Student: The target is a phage related protein from Bartonella, possibly a single domain of it. Its sequence is: MSNAMPWIRFHLDDWINDTDKMTSEQRGVYITLLVRMYDKKAPIKEDFETLARVCNCSQKKFATIVEYLTKNNKLLQTDKGLWNARVEKELKEAAWHKHREDKENVQ

The starting design is an 86-residue minibinder: NPVLERLRGLFRKFVRAVRRYKRLKAEGASEEAIEEARLAYLFAMFRLMKAATEDLDEYEAAGDDLEAPRIIRGLFKRQREIFMNV

A model of the two together, with the target as the first chain:
Amino acid sequence: MSNAMPWIRFHLDDWINDTDKMTSEQRGVYITLLVRMYDKKAPIKEDFETLARVCNCSQKKFATIVEYLTKNNKLLQTDKGLWNARVEKELKEAAWHKHREDKENVQ
Amino acid sequence: NPVLERLRGLFRKFVRAVRRYKRLKAEGASEEAIEEARLAYLFAMFRLMKAATEDLDEYEAAGDDLEAPRIIRGLFKRQREIFMNV
């Protein structure tokens, strides 16, 4: 349940609507970056070369796709790294539910 | 402050790369020249982002300077504004 959680909730309609105009390569980069954010529970701040390798694409292609994703508000450039608003919402909701469970288990 | 001087240098390189890209587009330069200029400002943006993130992590870990992190966040916000308007 901590940072090693092997699965996450996936909102199908949100994904469909967010990626409707994306190419397969754009979707591949997008989902790979989202999964990395969920796994770390934090913005991703690996260097550009590392992220391109993680996404199995050239640095030129990766730069172009990240520009597209950022300009279309799928990625947020923050001072802590690349981020996503839906990931943040899901992580906050998951943390809130865990906090309430902990309070209910304390008499 | 040599850390801030380095970051300001990276920021200036990013701004110059964006201006060159915009100039080449306005002049109707070749598609190859425009694409090279586009990649140049994107790589400059990523260099600044990486350096700024690393420097913020170091200042926050040390905890002994509150002004430098504010300046770095300001440079980051300015870079983002410029990029979003390209």

Where on the target does it sit?

Tutor: The site spans a helical face, including target Phe48, Ala63, Val66 and Glu67, and polar strands and loops around Lys45 to Asp47 and Gln77 to Gly81. The binder meets it with helices 2 and 3. All the structures and outcomes here are computed predictions rather than measurements, and real binding may differ.

Student: Do the swaps E35I, L39R and F43N together favour or disfavour complex formation?

Tutor: They are predicted to disfavour it strongly. On binder helix 2, Phe43 rests against target Phe48 and Gln59, Leu39 against target Lys60, and Glu35 only grazes the surface. The variant has no reliable placement. Lost aromatic packing or a positive charge beside Lys60 could be responsible, but the swaps cannot be separated.

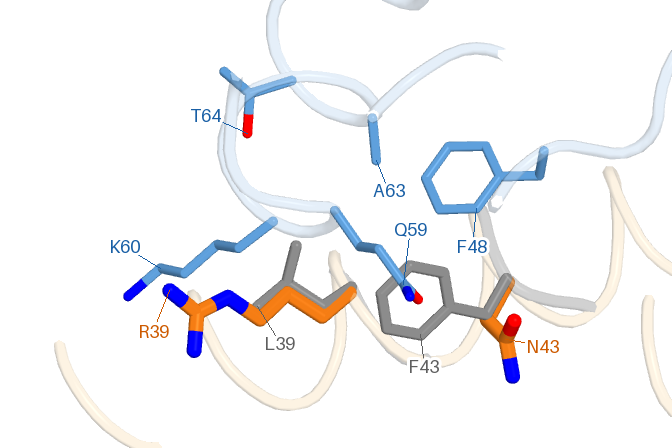
L39R and F43N overlaid on the earlier pose near target Phe48, Gln59 and Lys60, with old side chains gray, new ones orange and target residues blue. Throughout, dashed lines are the polar contacts of just the one model drawn; a bond that most other predictions lack is treated as absent in the text.

Student: Would R38G be expected to bind better or worse than the starting design?

Tutor: Far worse, by prediction. Binder Arg38, on helix 2, hydrogen-bonds to target Thr64 and forms a salt bridge with Glu67. Glycine can do neither and tends to loosen helices, which may be why no convincing complex emerges.

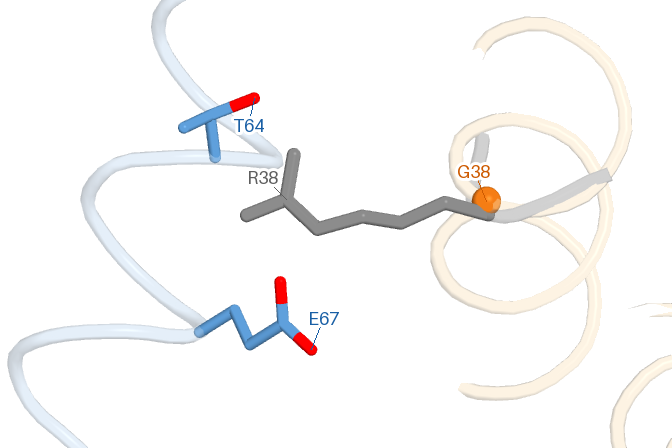
R38G overlaid on the earlier pose, beside target Thr64 and Glu67.

Student: If F83T went into the binder, would the complex be more or less stable?

Tutor: Less stable, as modelled. Binder Phe83, on helix 3, lies across target Glu67, Thr70, Lys71 and Gln77, with a backbone hydrogen bond to Lys71. Threonine only brushes Lys71, and binder Met84 loses its contact there too. The small side chain probably cannot cover this patch.

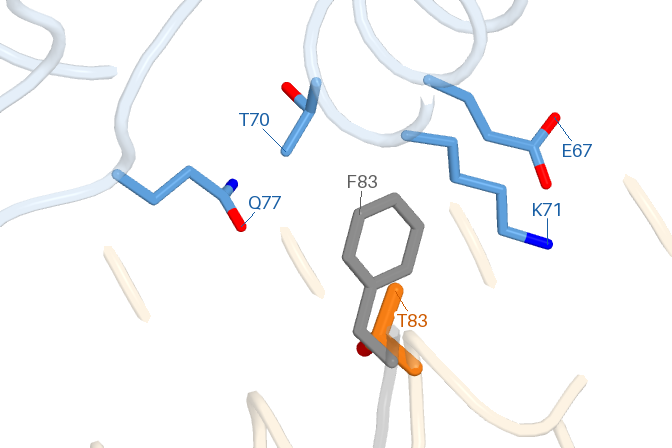
F83T with target Glu67, Thr70, Lys71 and Gln77.

Student: Is complex formation favoured or disfavoured by D57L?

Tutor: Heavily disfavoured in the prediction. Binder Asp57, on helix 2, forms a salt bridge with target Lys45. With leucine the binder's position becomes uncertain, suggesting that this charged edge of the site prefers an acidic partner to a greasy one.

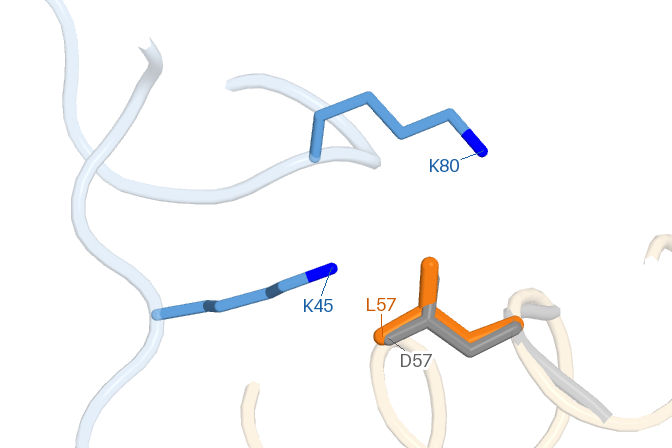
D57L overlaid on the earlier pose, near target Lys45 and Lys80.

Student: Is K50H predicted to bind better or worse than the best design so far?

Tutor: Much worse, as computed. Binder Lys50, on helix 2, lies against target Asp47. Histidine is shorter and mostly uncharged, so it may suit that acidic loop poorly, though there is no trustworthy pose to inspect.

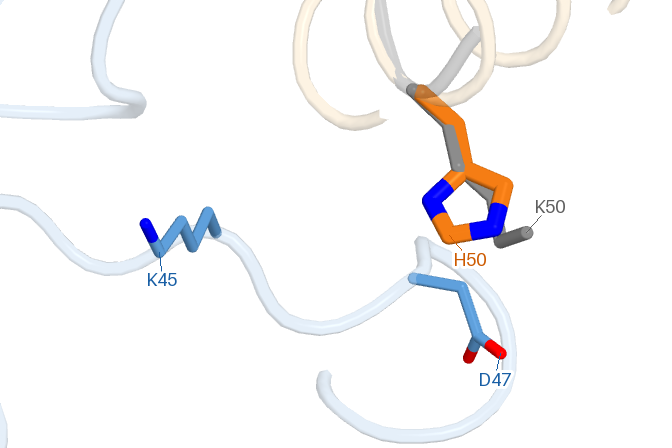
K50H overlaid on the earlier pose, near target Lys45 and Asp47.

Student: With F83W, would the complex be more or less stable?

Tutor: It is expected to be less stable. Tryptophan keeps the phenylalanine's contacts with target Glu67, Thr70 and Gln77 and the backbone hydrogen bond to Lys71, but loses the packing against that lysine. Since smaller and larger replacements both fall short, shape seems to matter more than bulk.

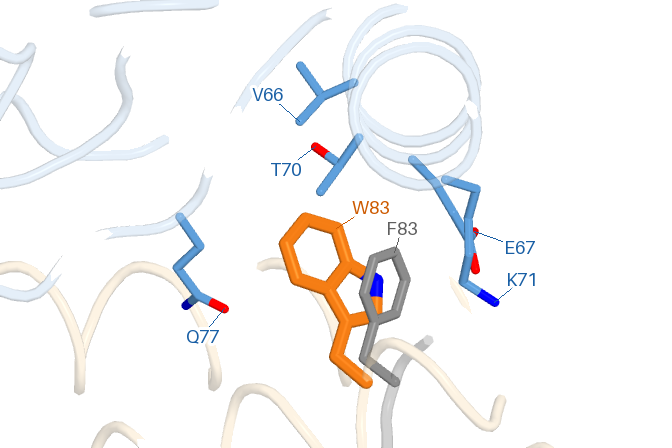
F83W with target Val66, Glu67, Thr70, Lys71 and Gln77.

Student: Does F76N favour or disfavour the complex?

Tutor: It sharply disfavours the modelled complex. Binder Phe76, on helix 3, spreads over target Gln77, Thr78 and Asp79. The asparagine variant finds no clear position, perhaps because even polar residues offer surfaces that a broad ring covers better than a small amide.

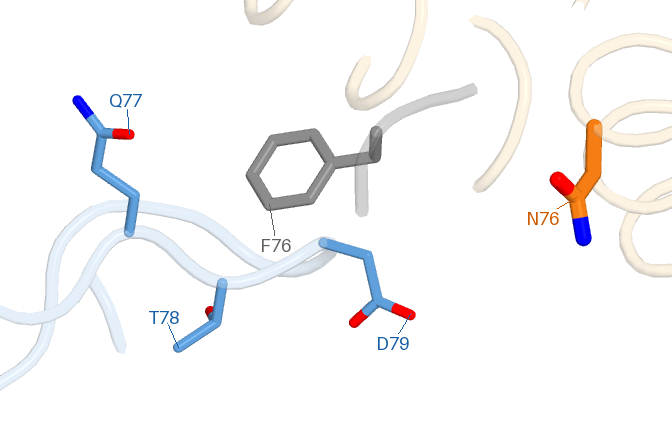
F76N overlaid on the earlier pose, beside target Gln77, Thr78 and Asp79.

Student: Should we expect R80N to bind better or worse?

Tutor: Predicted binding is far worse. Binder Arg80, on helix 3, leans on target Gln77 and hydrogen-bonds to its backbone. Asparagine can also donate hydrogen bonds but may lack the reach, and its complex is poorly defined.

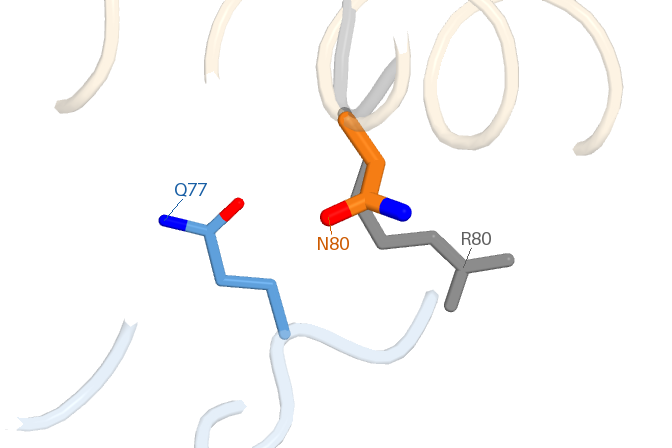
R80N overlaid on the earlier pose, beside target Gln77.

Student: Would R38P, F43W and F76P together make the complex more or less stable?

Tutor: Far less stable, in the prediction, with no dependable arrangement. The prolines remove side chains that meet target Glu67 and the stretch from Gln77 to Asp79, and could distort both binder helices. Tryptophan might also crowd target Phe48. No single swap can be assigned the blame.

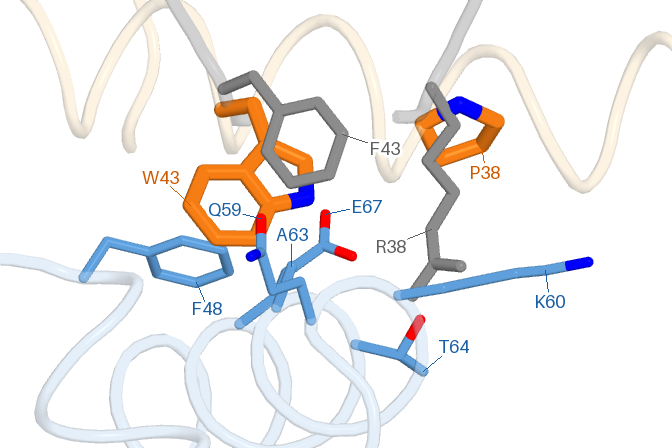
F43W and R38P overlaid on the earlier pose, near target Phe48, Gln59, Thr64 and Glu67.

Student: Is formation favoured or disfavoured by R38P, F46V and L56P?

Tutor: Greatly disfavoured, as computed. Binder Phe46 sits on the hydrophobic patch of target Phe48, Ala63 and Val66, which valine would probably underfill. Binder Arg38 and Leu56, the latter touching target Asp79, become two prolines within helix 2. Any of these could explain why the binder cannot be placed with confidence.

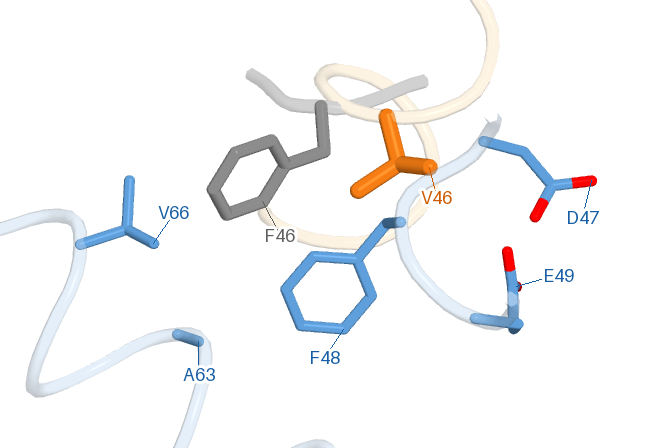
F46V overlaid on the earlier pose, near target Phe48, Ala63 and Val66.

Student: Would predicted binding be better or worse with R80I?

Tutor: It is predicted to be much worse. Isoleucine's short, branched side chain cannot replace the arginine's hydrogen bond to the backbone of target Gln77. That is a plausible cause, although the new contacts are too uncertain to read.

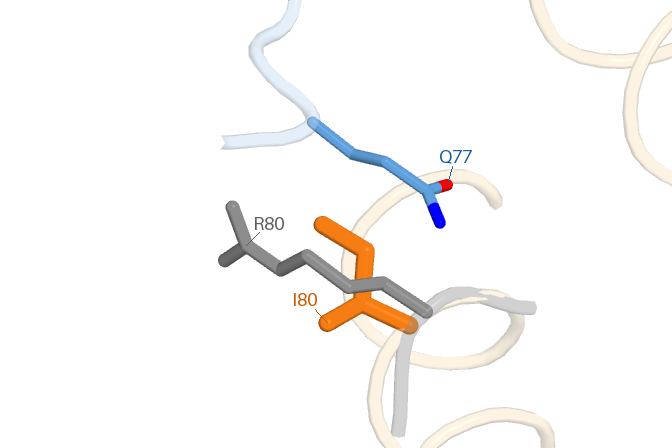
R80I beside target Gln77.

Student: If R80Y went in, would the complex be more or less stable?

Tutor: Much less stable, as modelled, with no settled pose. Tyrosine offers size and a hydroxyl, but is rigid and neutral. Together with asparagine and isoleucine, it suggests that this position beside target Gln77 benefits from arginine's flexible reach, its charge, or both.

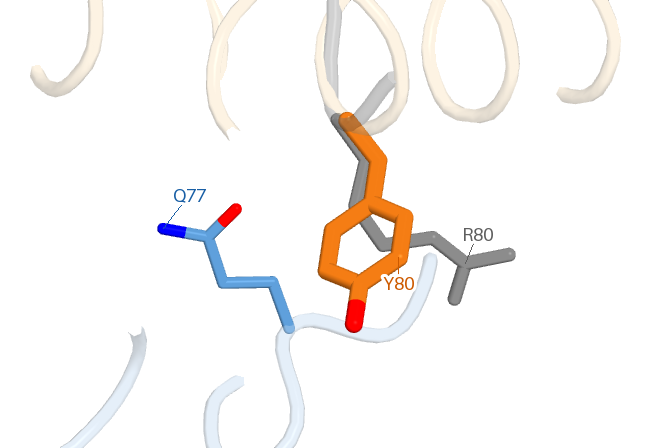
R80Y overlaid on the earlier pose, beside target Gln77.

Student: Does L39E favour or disfavour complex formation?

Tutor: The prediction strongly disfavours it. Binder Leu39 lies against target Lys60, and although glutamate could in principle pair with lysine, no credible complex appears. The useful contact may be with the lysine's hydrocarbon stem, which would also fit the earlier design containing L39R.

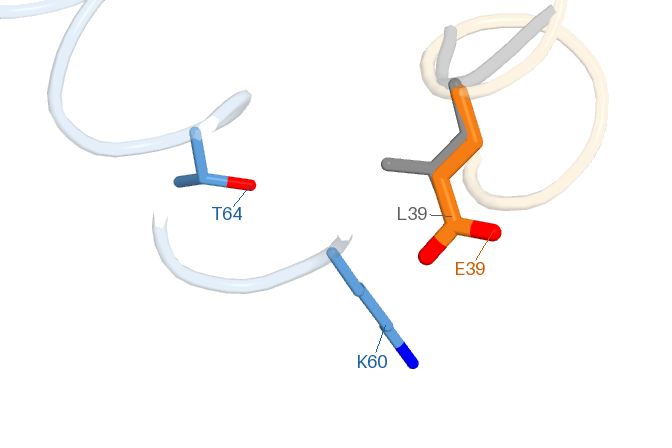
L39E overlaid on the earlier pose, near target Lys60 and Thr64.

Student: Is a design with Y41F, L42F and M45L expected to bind better or worse?

Tutor: Far worse, by prediction. On binder helix 2, Tyr41 loses the hydroxyl that bonds to target Glu67, Leu42 becomes bulkier against target Ala63 and Glu67, and Met45 had only skimmed target Gln77. The lost bond or crowding might matter, but with three swaps and an unreliable pose the cause stays open. The starting design remains the best design so far.

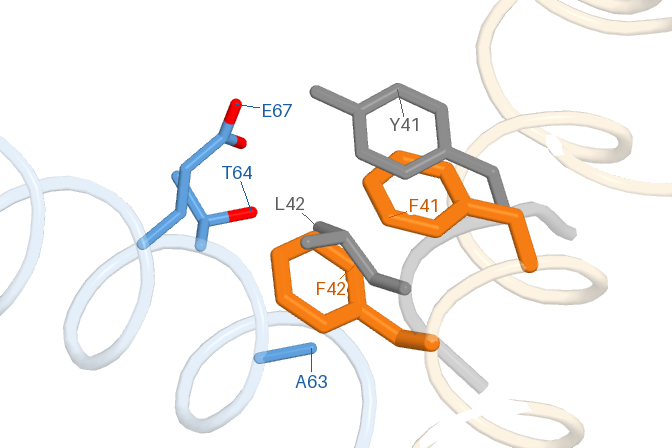
L42F and Y41F with target Ala63, Thr64 and Glu67.

Student: Would V86A leave the complex more or less stable?

Tutor: More stable, as computed. This terminal binder residue only grazes target Lys71, as valine or alanine. Elsewhere, binder Phe43 gains packing against target Lys60 and Ala63, binder Met49 moves from target Gln77 to Glu46, and binder Arg80 loses its Gln77 contacts. The local contacts do not explain the gain. V86A is carried forward.

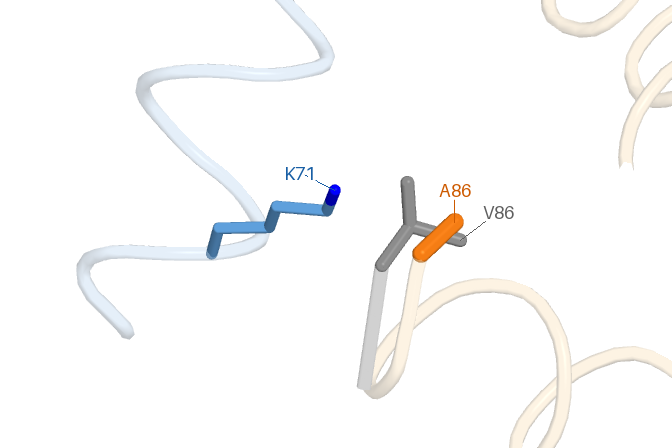
V86A beside target Lys71.

Student: On that background, is formation favoured or disfavoured by M49V?

Tutor: Favoured, in the prediction. On binder helix 2, valine touches target Glu46 just as methionine does. Binder Gln79 gains a hydrogen bond to target Gln77, while binder Thr53 and Phe83 lose packing against target Lys80 and Gln77 respectively. A smaller side chain may let its neighbours resettle. With both swaps, this is the best design so far.

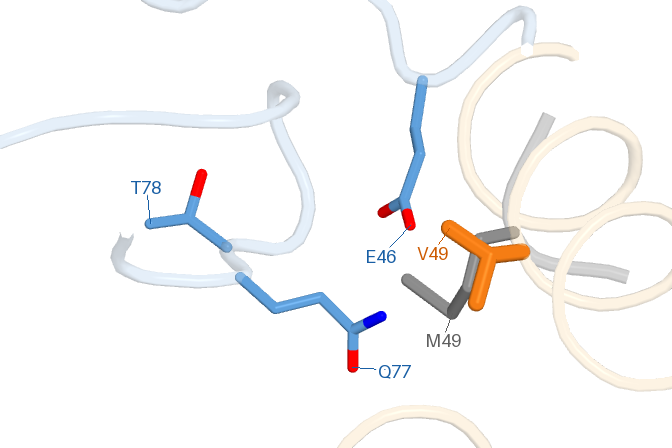
M49V with target Glu46, Gln77 and Thr78.

Student: Would adding V49R, L75I and A86V give better or worse predicted binding?

Tutor: Predicted binding is better. Binder Arg49 keeps the packing against target Glu46, adds a salt bridge to it, touches Gln77 and hydrogen-bonds to the backbone of Thr78. Binder Thr53 now bonds to the backbone of target Asp79 and regains Lys80, though a few contacts go, including a hydrogen bond from binder Tyr41 to target Lys71. Binder position 75 makes no lasting contact either way, and the restored Val86 hardly meets the target. Arginine looks the likeliest contributor, but is not tested alone. All three swaps are kept.

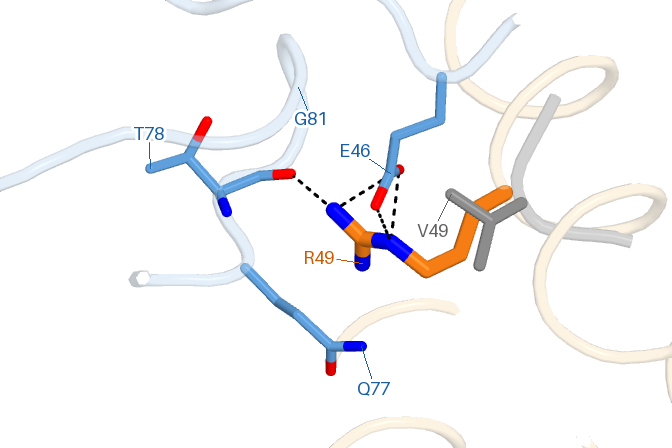
V49R with target Glu46, Gln77, Thr78 and Gly81.

Student: If R73A went into that design, would the complex be more or less stable?

Tutor: About equally stable, as modelled. Binder Arg73, on helix 3, forms a salt bridge with target Asp79 in the starting design, but by now only brushes it, as does alanine. Binder Leu56 gains a contact with target Lys80. There seems little to lose here, and the swap is not carried forward.

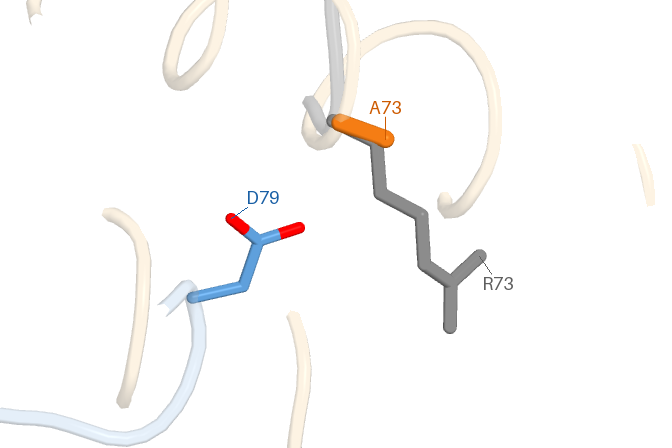
R73A beside target Asp79.

Student: Which design ranks best overall?

Tutor: The one produced by V49R, L75I and A86V. It differs from the start only by M49R and L75I, yet ranks far higher, with a confidently predicted interface. Its sequence is: NPVLERLRGLFRKFVRAVRRYKRLKAEGASEEAIEEARLAYLFAMFRLRKAATEDLDEYEAAGDDLEAPRIIRGIFKRQREIFMNV

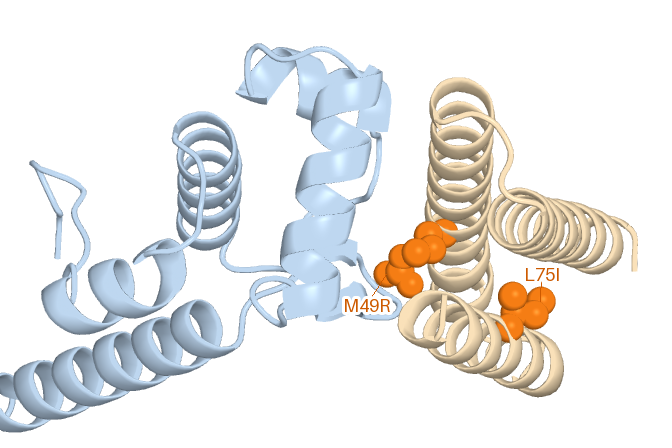
The whole final complex, with the target pale blue, the binder pale orange and side chains that differ from the start as orange spheres.

Student: So what does this target want from a binder?

Tutor: The predictions favour a hydrophobic centre on helix 2, with binder Leu39, Leu42, Phe43 and Phe46 covering target Phe48, Lys60, Ala63 and Val66. On helix 3, they favour phenylalanine at binder positions 76 and 83, against target Asp79 and the patch around Thr70.

Around these they favour matched polar partners: binder Arg38 and Tyr41 for target Glu67, binder Arg49 and Lys50 for target Glu46 and Asp47, binder Asp57 and Glu60 for target Lys80, and binder Thr53 and Arg80 for the target backbone at Asp79 and Gln77. Several of these preferences rest on contacts or combined swaps alone, and binder position 73 tolerates alanine.

The predictions argue against charge at binder position 39, replacing the phenylalanines, trading the charged side chains at 38, 50, 57 or 80 for neutral ones, and probably putting glycine or proline in the contacting helices.